Client: What is the target?

Consultant: It is the flagellar assembly protein FliW from Ignavibacteriota, or possibly one domain of it.

Client: The target sequence is: MKIQNKQFGEIEFEQNSVIKFDEGLLGFEELKQFLLITEKDGFFFWLTSIDQPEIIFPLFSIKLLNEELKPLESVEPFGIVKLDKEPQNITINLKAPVFIDQDNKIGYQKIVENEEYPVDYPLFTNN
The starting binder, a nanobody, is: QVQLQESGGGLVQAGGSLRLSCAASGRTSSIIIMGWFRQAPGKEREFVAAILWSSGNTNYADSVKGRFTISRDNAKNTVYLQMNSLKPEDTAVYYCAALSVSDDVRLELYWGQGTQVTVSS

Folding the sequences together gives this model.
Amino acid sequence: MKIQNKQFGEIEFEQNSVIKFDEGLLGFEELKQFLLITEKDGFFFWLTSIDQPEIIFPLFSIKLLNEELKPLESVEPFGIVKLDKEPQNITINLKAPVFIDQDNKIGYQKIVENEEYPVDYPLFTNN
Amino acid sequence: QVQLQESGGGLVQAGGSLRLSCAASGRTSSIIIMGWFRQAPGKEREFVAAILWSSGNTNYADSVKGRFTISRDNAKNTVYLQMNSLKPEDTAVYYCAALSVSDDVRLELYWGQGTQVTVSS
Repeated sequence: MKIQNKQFGEIEFEQNSVIKFDEGLLGFEELKQFLLITEKDGFFFWLTSIDQPEIIFPLFSIKLLNEELKPLESVEPFGIVKLDKEPQNITINLKAPVFIDQDNKIGYQKIVENEEYPVDYPLFTNN
Repeated sequence: QVQLQESGGGLVQAGGSLRLSCAASGRTSSIIIMGWFRQAPGKEREFVAAILWSSGNTNYADSVKGRFTISRDNAKNTVYLQMNSLKPEDTAVYYCAALSVSDDVRLELYWGQGTQVTVSS
């Protein structure tokens, strides 16, 4: 199977690499099938829609923000990143993390009921 | 448009220490992460350590935790890798890497040419 977009060009994949989001993502509830692509940089993950391949969500592992966290299981929490050409304006959504279980090929997004986790947390600023 | 220059590699005995440096030049204001990767003969390039440029948060591969320390000097646009308790298994070419954001809001990864680290028994 193949998809194509401007960011990655042609991507060939097996059906067993497809990650299912039964409820989609907030604002994109109709998109239920994704590929999780890791580039050579090792820091960003790209949740890429199969049905609309130009729709790509940059993910950053919340564990990388706090390396003392350990995965309890095969489920890893990610924040959706809002990129900007100015690094100080790049933010990560800690309010609505995306959880991905790569072993079972399942993903979901949930709103965290914690006032310390904003939608637009500065990712690359001195705090 | 980011250029990276590594230095500090060499030959060292097991148990010894080395300090690598990587100076960034060019469009350095767009850098968001700097780090180190390594490649041993016949192996794929693997992650070693990284530092988030503005915050200073660090991340390490499990194989180097407790032995290697990444640090930065933002005024010099330079990242360092202090390598202690070196083992023969650490023998590799070490590559500096910088992740930057472009004017069209794309992530771009830049590499240095590499510096050889050889750990003898």
Where does it sit?

Consultant: On a patch of loops, strands and helices, where target residues F43, F44, L64, L83 and F124 lie among charged ones such as D41 and K85. Numbering runs sequentially along each chain, without an antibody scheme. All structures and binding effects here are computed, not measured.

Client: Every substitution is in the binder, and each mutant is built on and compared with the best design so far. What does V105→G do?

Consultant: V105, in CDR3, rests against target L83, D84 and K85. Predicted affinity falls, and the mutant has no reliable pose. Glycine probably gives up useful packing and loosens the loop.

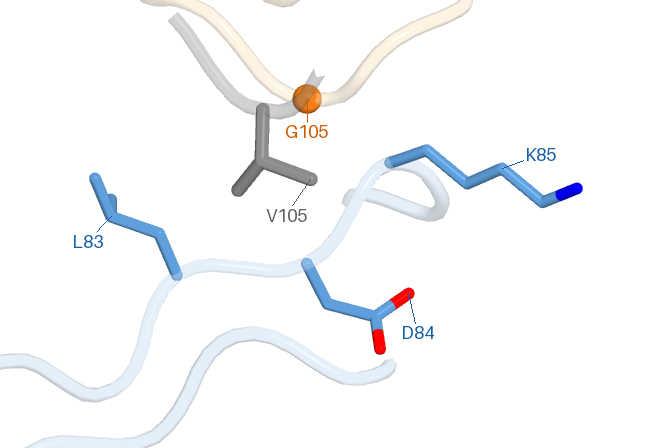
V105→G beside target L83, D84 and K85, with the old side chain gray, the new one orange and target residues blue. Only one of the repeated predictions is pictured each time, with dashes for its possible hydrogen bonds; the description keeps to bonds found in a majority of the models.

Client: What about I32→D with D103→W?

Consultant: I32, in CDR1, lies against target P87 and F124, while D103, in CDR3, only grazes K85. The pair is expected to reduce affinity, and its placement is uncertain. A charge in a nonpolar spot may be costly, but either substitution could be responsible.

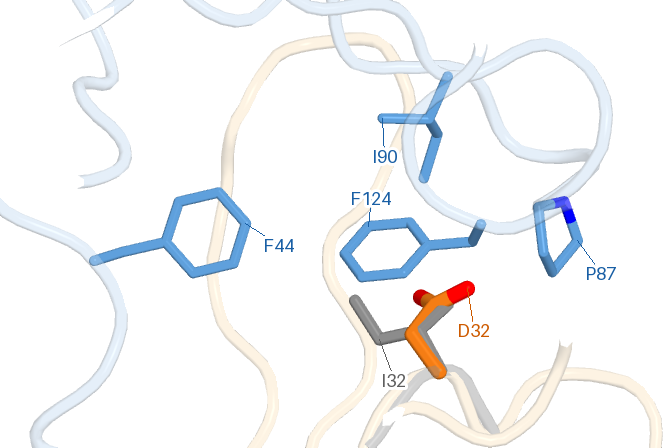
I32→D, overlaid on the earlier design's pose, near target F44, P87, I90 and F124.

Client: And I33→T?

Consultant: I33, also in CDR1, touches the rings of target F43 and F124. Threonine is predicted to be harmful, leaving no dependable pose. Being smaller and more polar, it likely covers those rings less well.

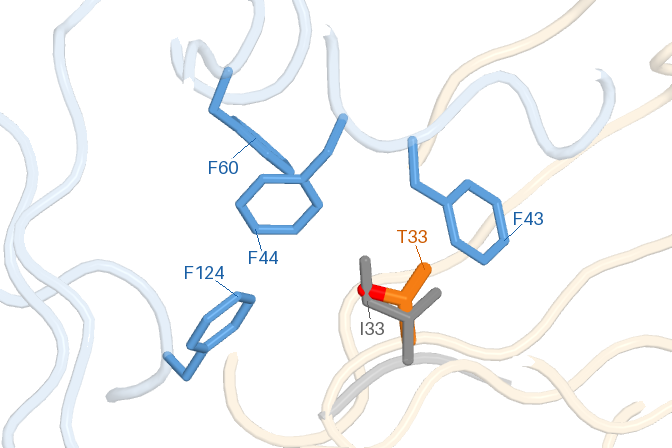
I33→T with target F43, F44, F60 and F124.

Client: How does L99→F fare?

Consultant: L99, in CDR3, leans on target F44. Predicted affinity is about the same, so leucine stays. The pose is too uncertain to say what the new ring touches.

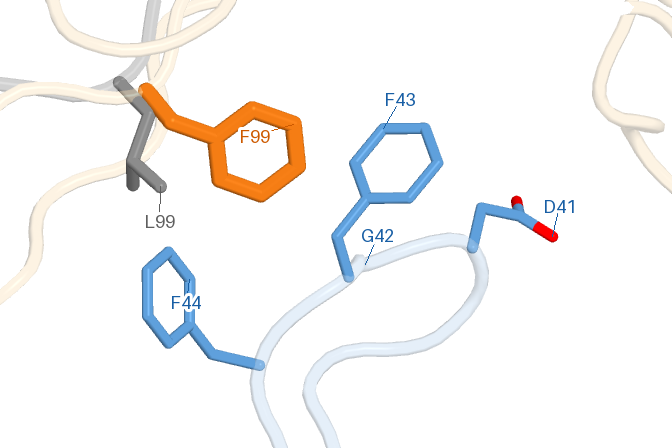
L99→F beside target D41, G42, F43 and F44.

Client: What happens with S54→P and S102→G together?

Consultant: S54, in CDR2, touches target F124 and T125 and hydrogen-bonds to the F124 backbone. S102, in CDR3, brushes target K85. The pair is predicted to be harmless but no real gain, and is not kept. Proline retains the packing without the hydrogen bond, and glycine still brushes K85, so that bond may matter little.

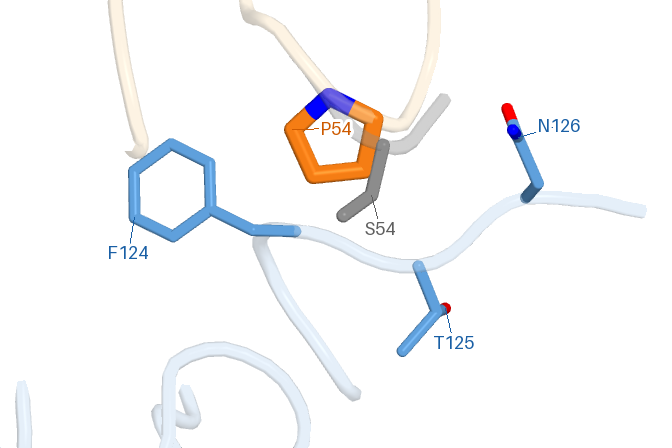
S54→P near target F124, T125 and N126.

Client: What about I32→W?

Consultant: This replaces the isoleucine against target P87 and F124. The mutant comes out behind in the prediction, with no settled position on the target. Tryptophan is largely nonpolar but may be too bulky here.

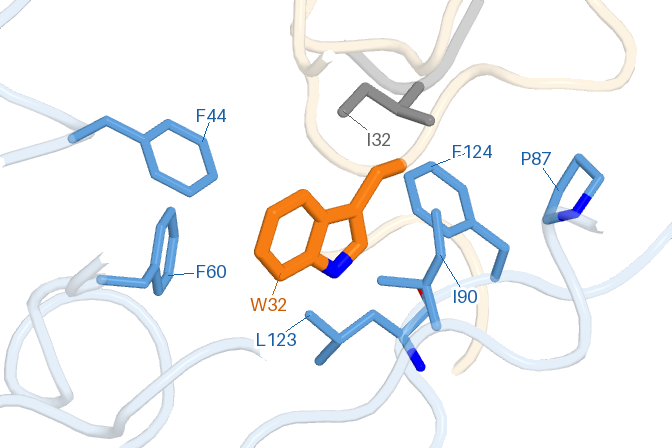
I32→W among target F44, F60, P87, I90, L123 and F124.

Client: And L107→A with L109→F?

Consultant: Both are in CDR3, where L107 nestles against target F44, W46 and L83, and L109 meets D41. Predicted affinity falls, and no trustworthy pose emerges. Alanine plausibly leaves a hydrophobic gap, though this mutant cannot separate that from the effect of phenylalanine.

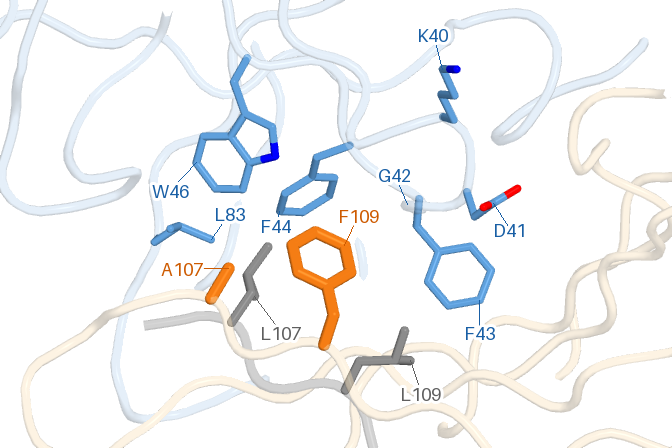
L107→A and L109→F with target D41, F43, F44, W46 and L83.

Client: What does N57→W do?

Consultant: N57, in CDR2, hydrogen-bonds to the backbone of target L65. Tryptophan is expected to reduce affinity, and the binding geometry is unclear. A large ring probably cannot reproduce the small amide's bond.

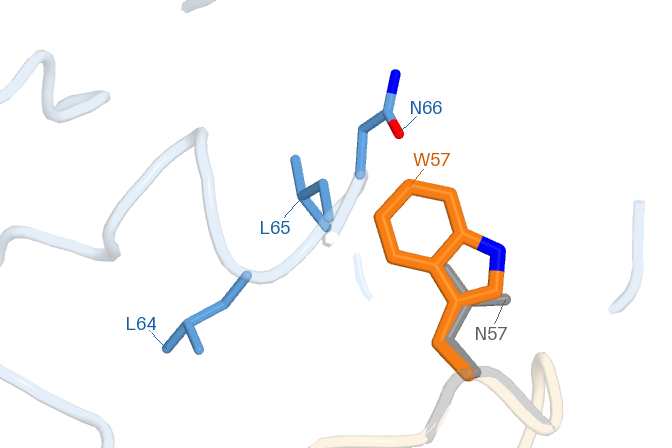
N57→W, overlaid on the earlier design's pose, near target L64, L65 and N66.

Client: How about I33→F?

Consultant: The isoleucine sits against target F43 and F124. Phenylalanine is predicted to be harmful, and the mutant cannot be placed with confidence. Since threonine also falls behind, shape seems to matter along with hydrophobicity.

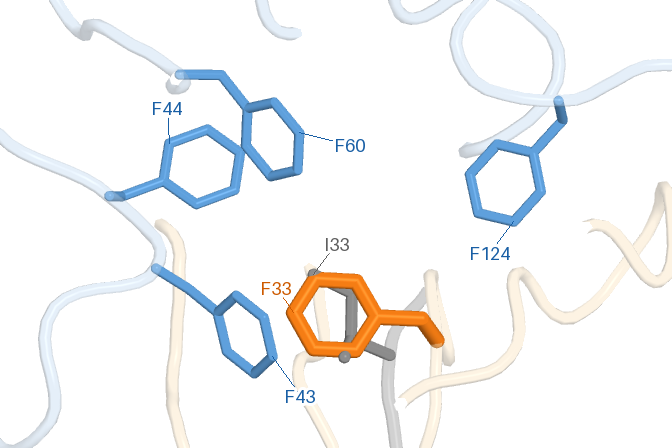
I33→F with target F43, F44, F60 and F124.

Client: And L99→G?

Consultant: This removes the side chain resting on target F44. Predicted affinity rises sharply, making this the best design so far. G99 hardly touches target F43 and F44, but contacts change elsewhere. Binder F47 gains target L64, binder L52 gains L65, and binder K65 forms a salt bridge with target E67. Binder I32 leaves target P87, and binder V101 leaves K85. Losing the side chain may let the nanobody seat itself better, or glycine may allow a different loop shape.

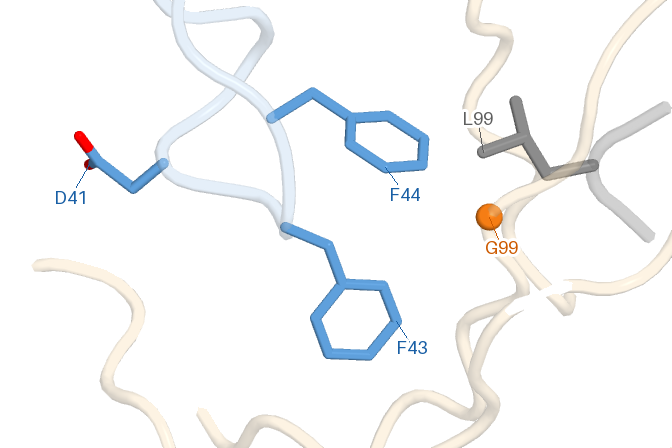
L99→G beside target D41, F43 and F44.

Client: With G99 carried forward, what does V105→L do?

Consultant: The valine still lies against target L83, D84 and K85. Leucine comes out behind in the prediction. It touches the same residues, and binder S54 gains packing with target T125, so the contacts do not explain the loss. Given the glycine result, valine's size may simply fit best.

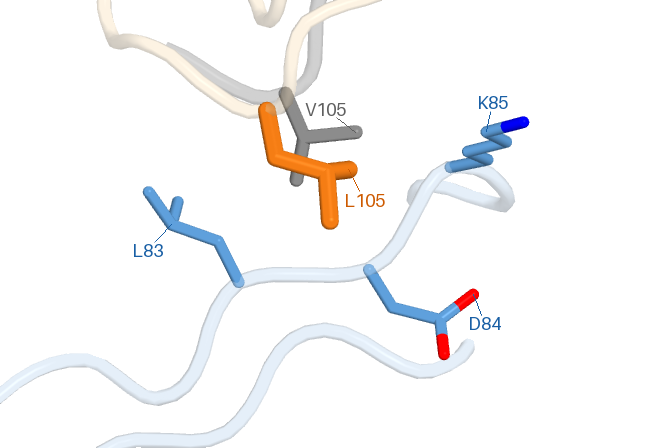
V105→L beside target L83, D84 and K85.

Client: What about L107→S?

Consultant: L107 now contacts target F44 and L83. Serine is expected to reduce affinity greatly, and the model offers no firm pose. This lone substitution suggests that the patch needs a sizeable nonpolar side chain, consistent with the earlier alanine mutant.

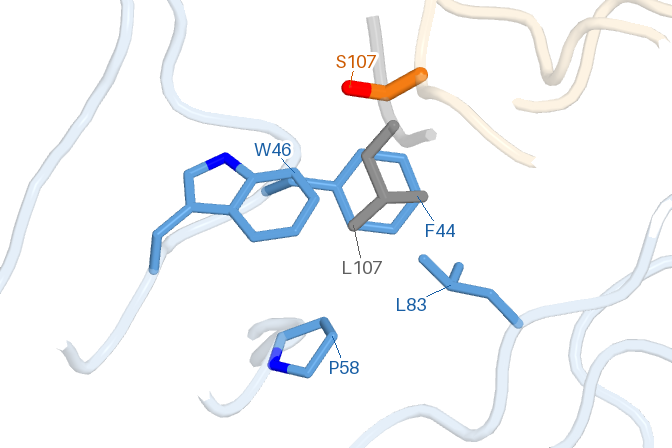
L107→S with target F44, W46, P58 and L83.

Client: And G99→V?

Consultant: The glycine makes only glancing contact with target F43 and F44. Predicted affinity falls steeply, with no reliable placement. Even a modest side chain may obstruct the arrangement that glycine allows.

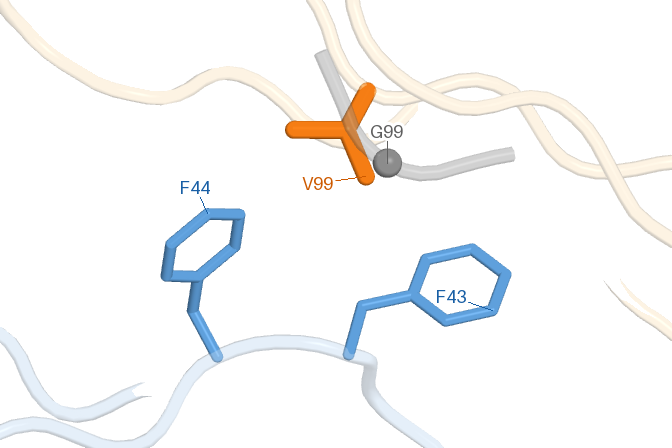
G99→V beside target F43 and F44.

Client: How do S30→K and G99→Y fare together?

Consultant: S30, in CDR1, skims target P87 and F124, as G99 does F43 and F44. The mutant comes out far behind in the prediction. K30 hydrogen-bonds to the target K85 backbone, while Y99 hydrogen-bonds to target E39 and D41 and presses against D41 and F43. The pose shifts, and binder I32, L52 and S54 pick up contacts, but binder F37, F47 and L52 lose target G42, L64 and L65, respectively. Bulk at position 99 is the likelier cause, given the valine result, although lysine may contribute.

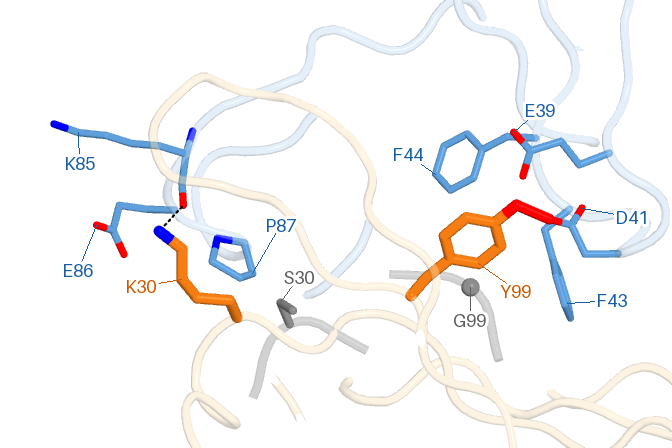
G99→Y and S30→K with target E39, D41, F43, F44, K85 and P87.

Client: What about I32→L with L52→I?

Consultant: At this stage I32 touches target F44 and F124, and L52, in CDR2, touches F60 and L65. The pair is predicted to be helpful and becomes the best design so far. Both retain those contacts, with L32 adding target F60 and L123, and I52 adding L64. Binder N59 gains a hydrogen bond to the target L64 backbone, and binder V101 reaches F124. Binder S54 loses a hydrogen bond to the target T125 backbone, and the salt bridge to target E67 goes. Different branching probably improves the hydrophobic fit, but neither substitution can be credited alone.

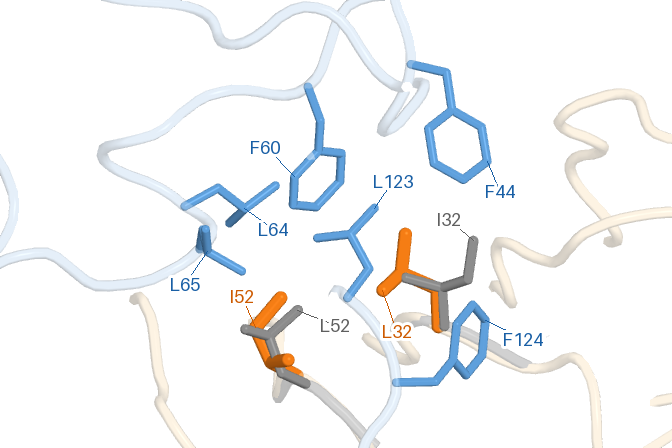
I32→L and L52→I with target F44, F60, L64, L65, L123 and F124.

Client: Keeping those, what does S30→L do?

Consultant: The serine now only grazes target F124. Leucine is expected to enhance affinity, and this mutant takes over as the best design so far. L30 settles against target P87 and F124, while binder F37 loses contact with D41. The longer nonpolar side chain likely extends the packing around F124.

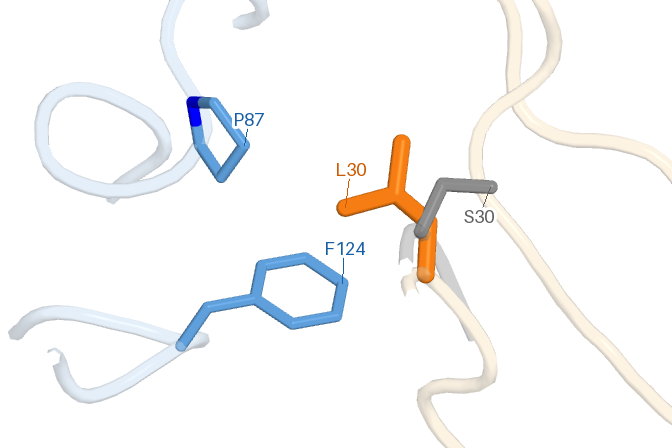
S30→L beside target P87 and F124.

Client: And I33→N?

Consultant: I33 now lies among target F43, F60 and L64. Asparagine is predicted to be very harmful, and the pose becomes uncertain. Its amide would probably be buried without good hydrogen-bond partners. Isoleucine seems to offer a combination of shape and hydrophobicity that threonine, phenylalanine and asparagine lack.

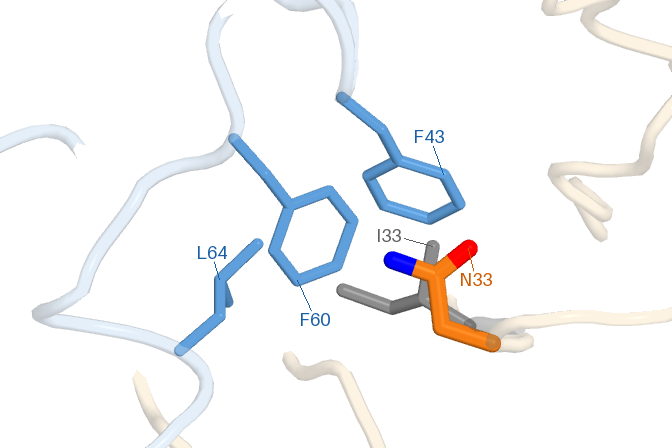
I33→N with target F43, F60 and L64.

Client: Which design is best overall?

Consultant: The one carrying S30→L, I32→L, L52→I and L99→G. It comes out far ahead of the start in the prediction, with a confidently modelled interface.
Its sequence is: QVQLQESGGGLVQAGGSLRLSCAASGRTSLILIMGWFRQAPGKEREFVAAIIWSSGNTNYADSVKGRFTISRDNAKNTVYLQMNSLKPEDTAVYYCAAGSVSDDVRLELYWGQGTQVTVSS

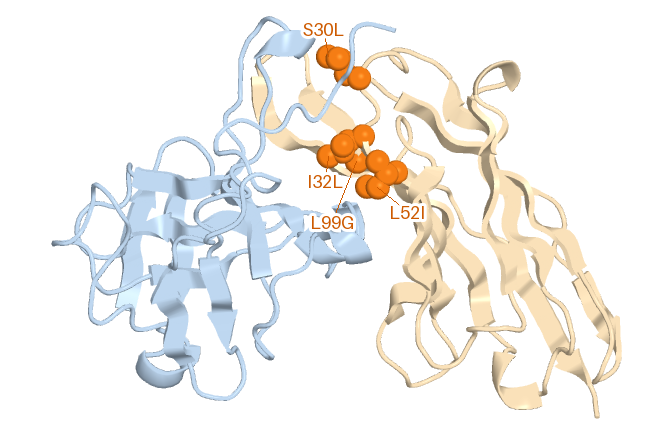
The whole final complex, with the target pale blue, the binder pale orange and side chains that differ from the start as orange spheres.

Client: So what does this target want from a binder?

Consultant: The predictions favor well-fitted aliphatic side chains over its hydrophobic surface. Binder L30 and L32 cover target F124, I33 meets F43, F60 and L64, and I52 lies against F60, L64 and L65. In CDR3, they favor V105 beside target L83 and L107 against F44 and L83. Binder N57 and N59 add hydrogen bonds to the target backbone from K63 to L65, though N59 itself is untested. The largest predicted gain comes from glycine at binder position 99, which apparently lets these neighbours fit.

The predictions argue against restoring a side chain at 99, putting polar residues at 33 or 107, or placing large rings at 32, 33 or 57. They also disfavor shrinking or lengthening V105, and suggest that new hydrogen bonds are a poor trade if the hydrophobic packing is displaced.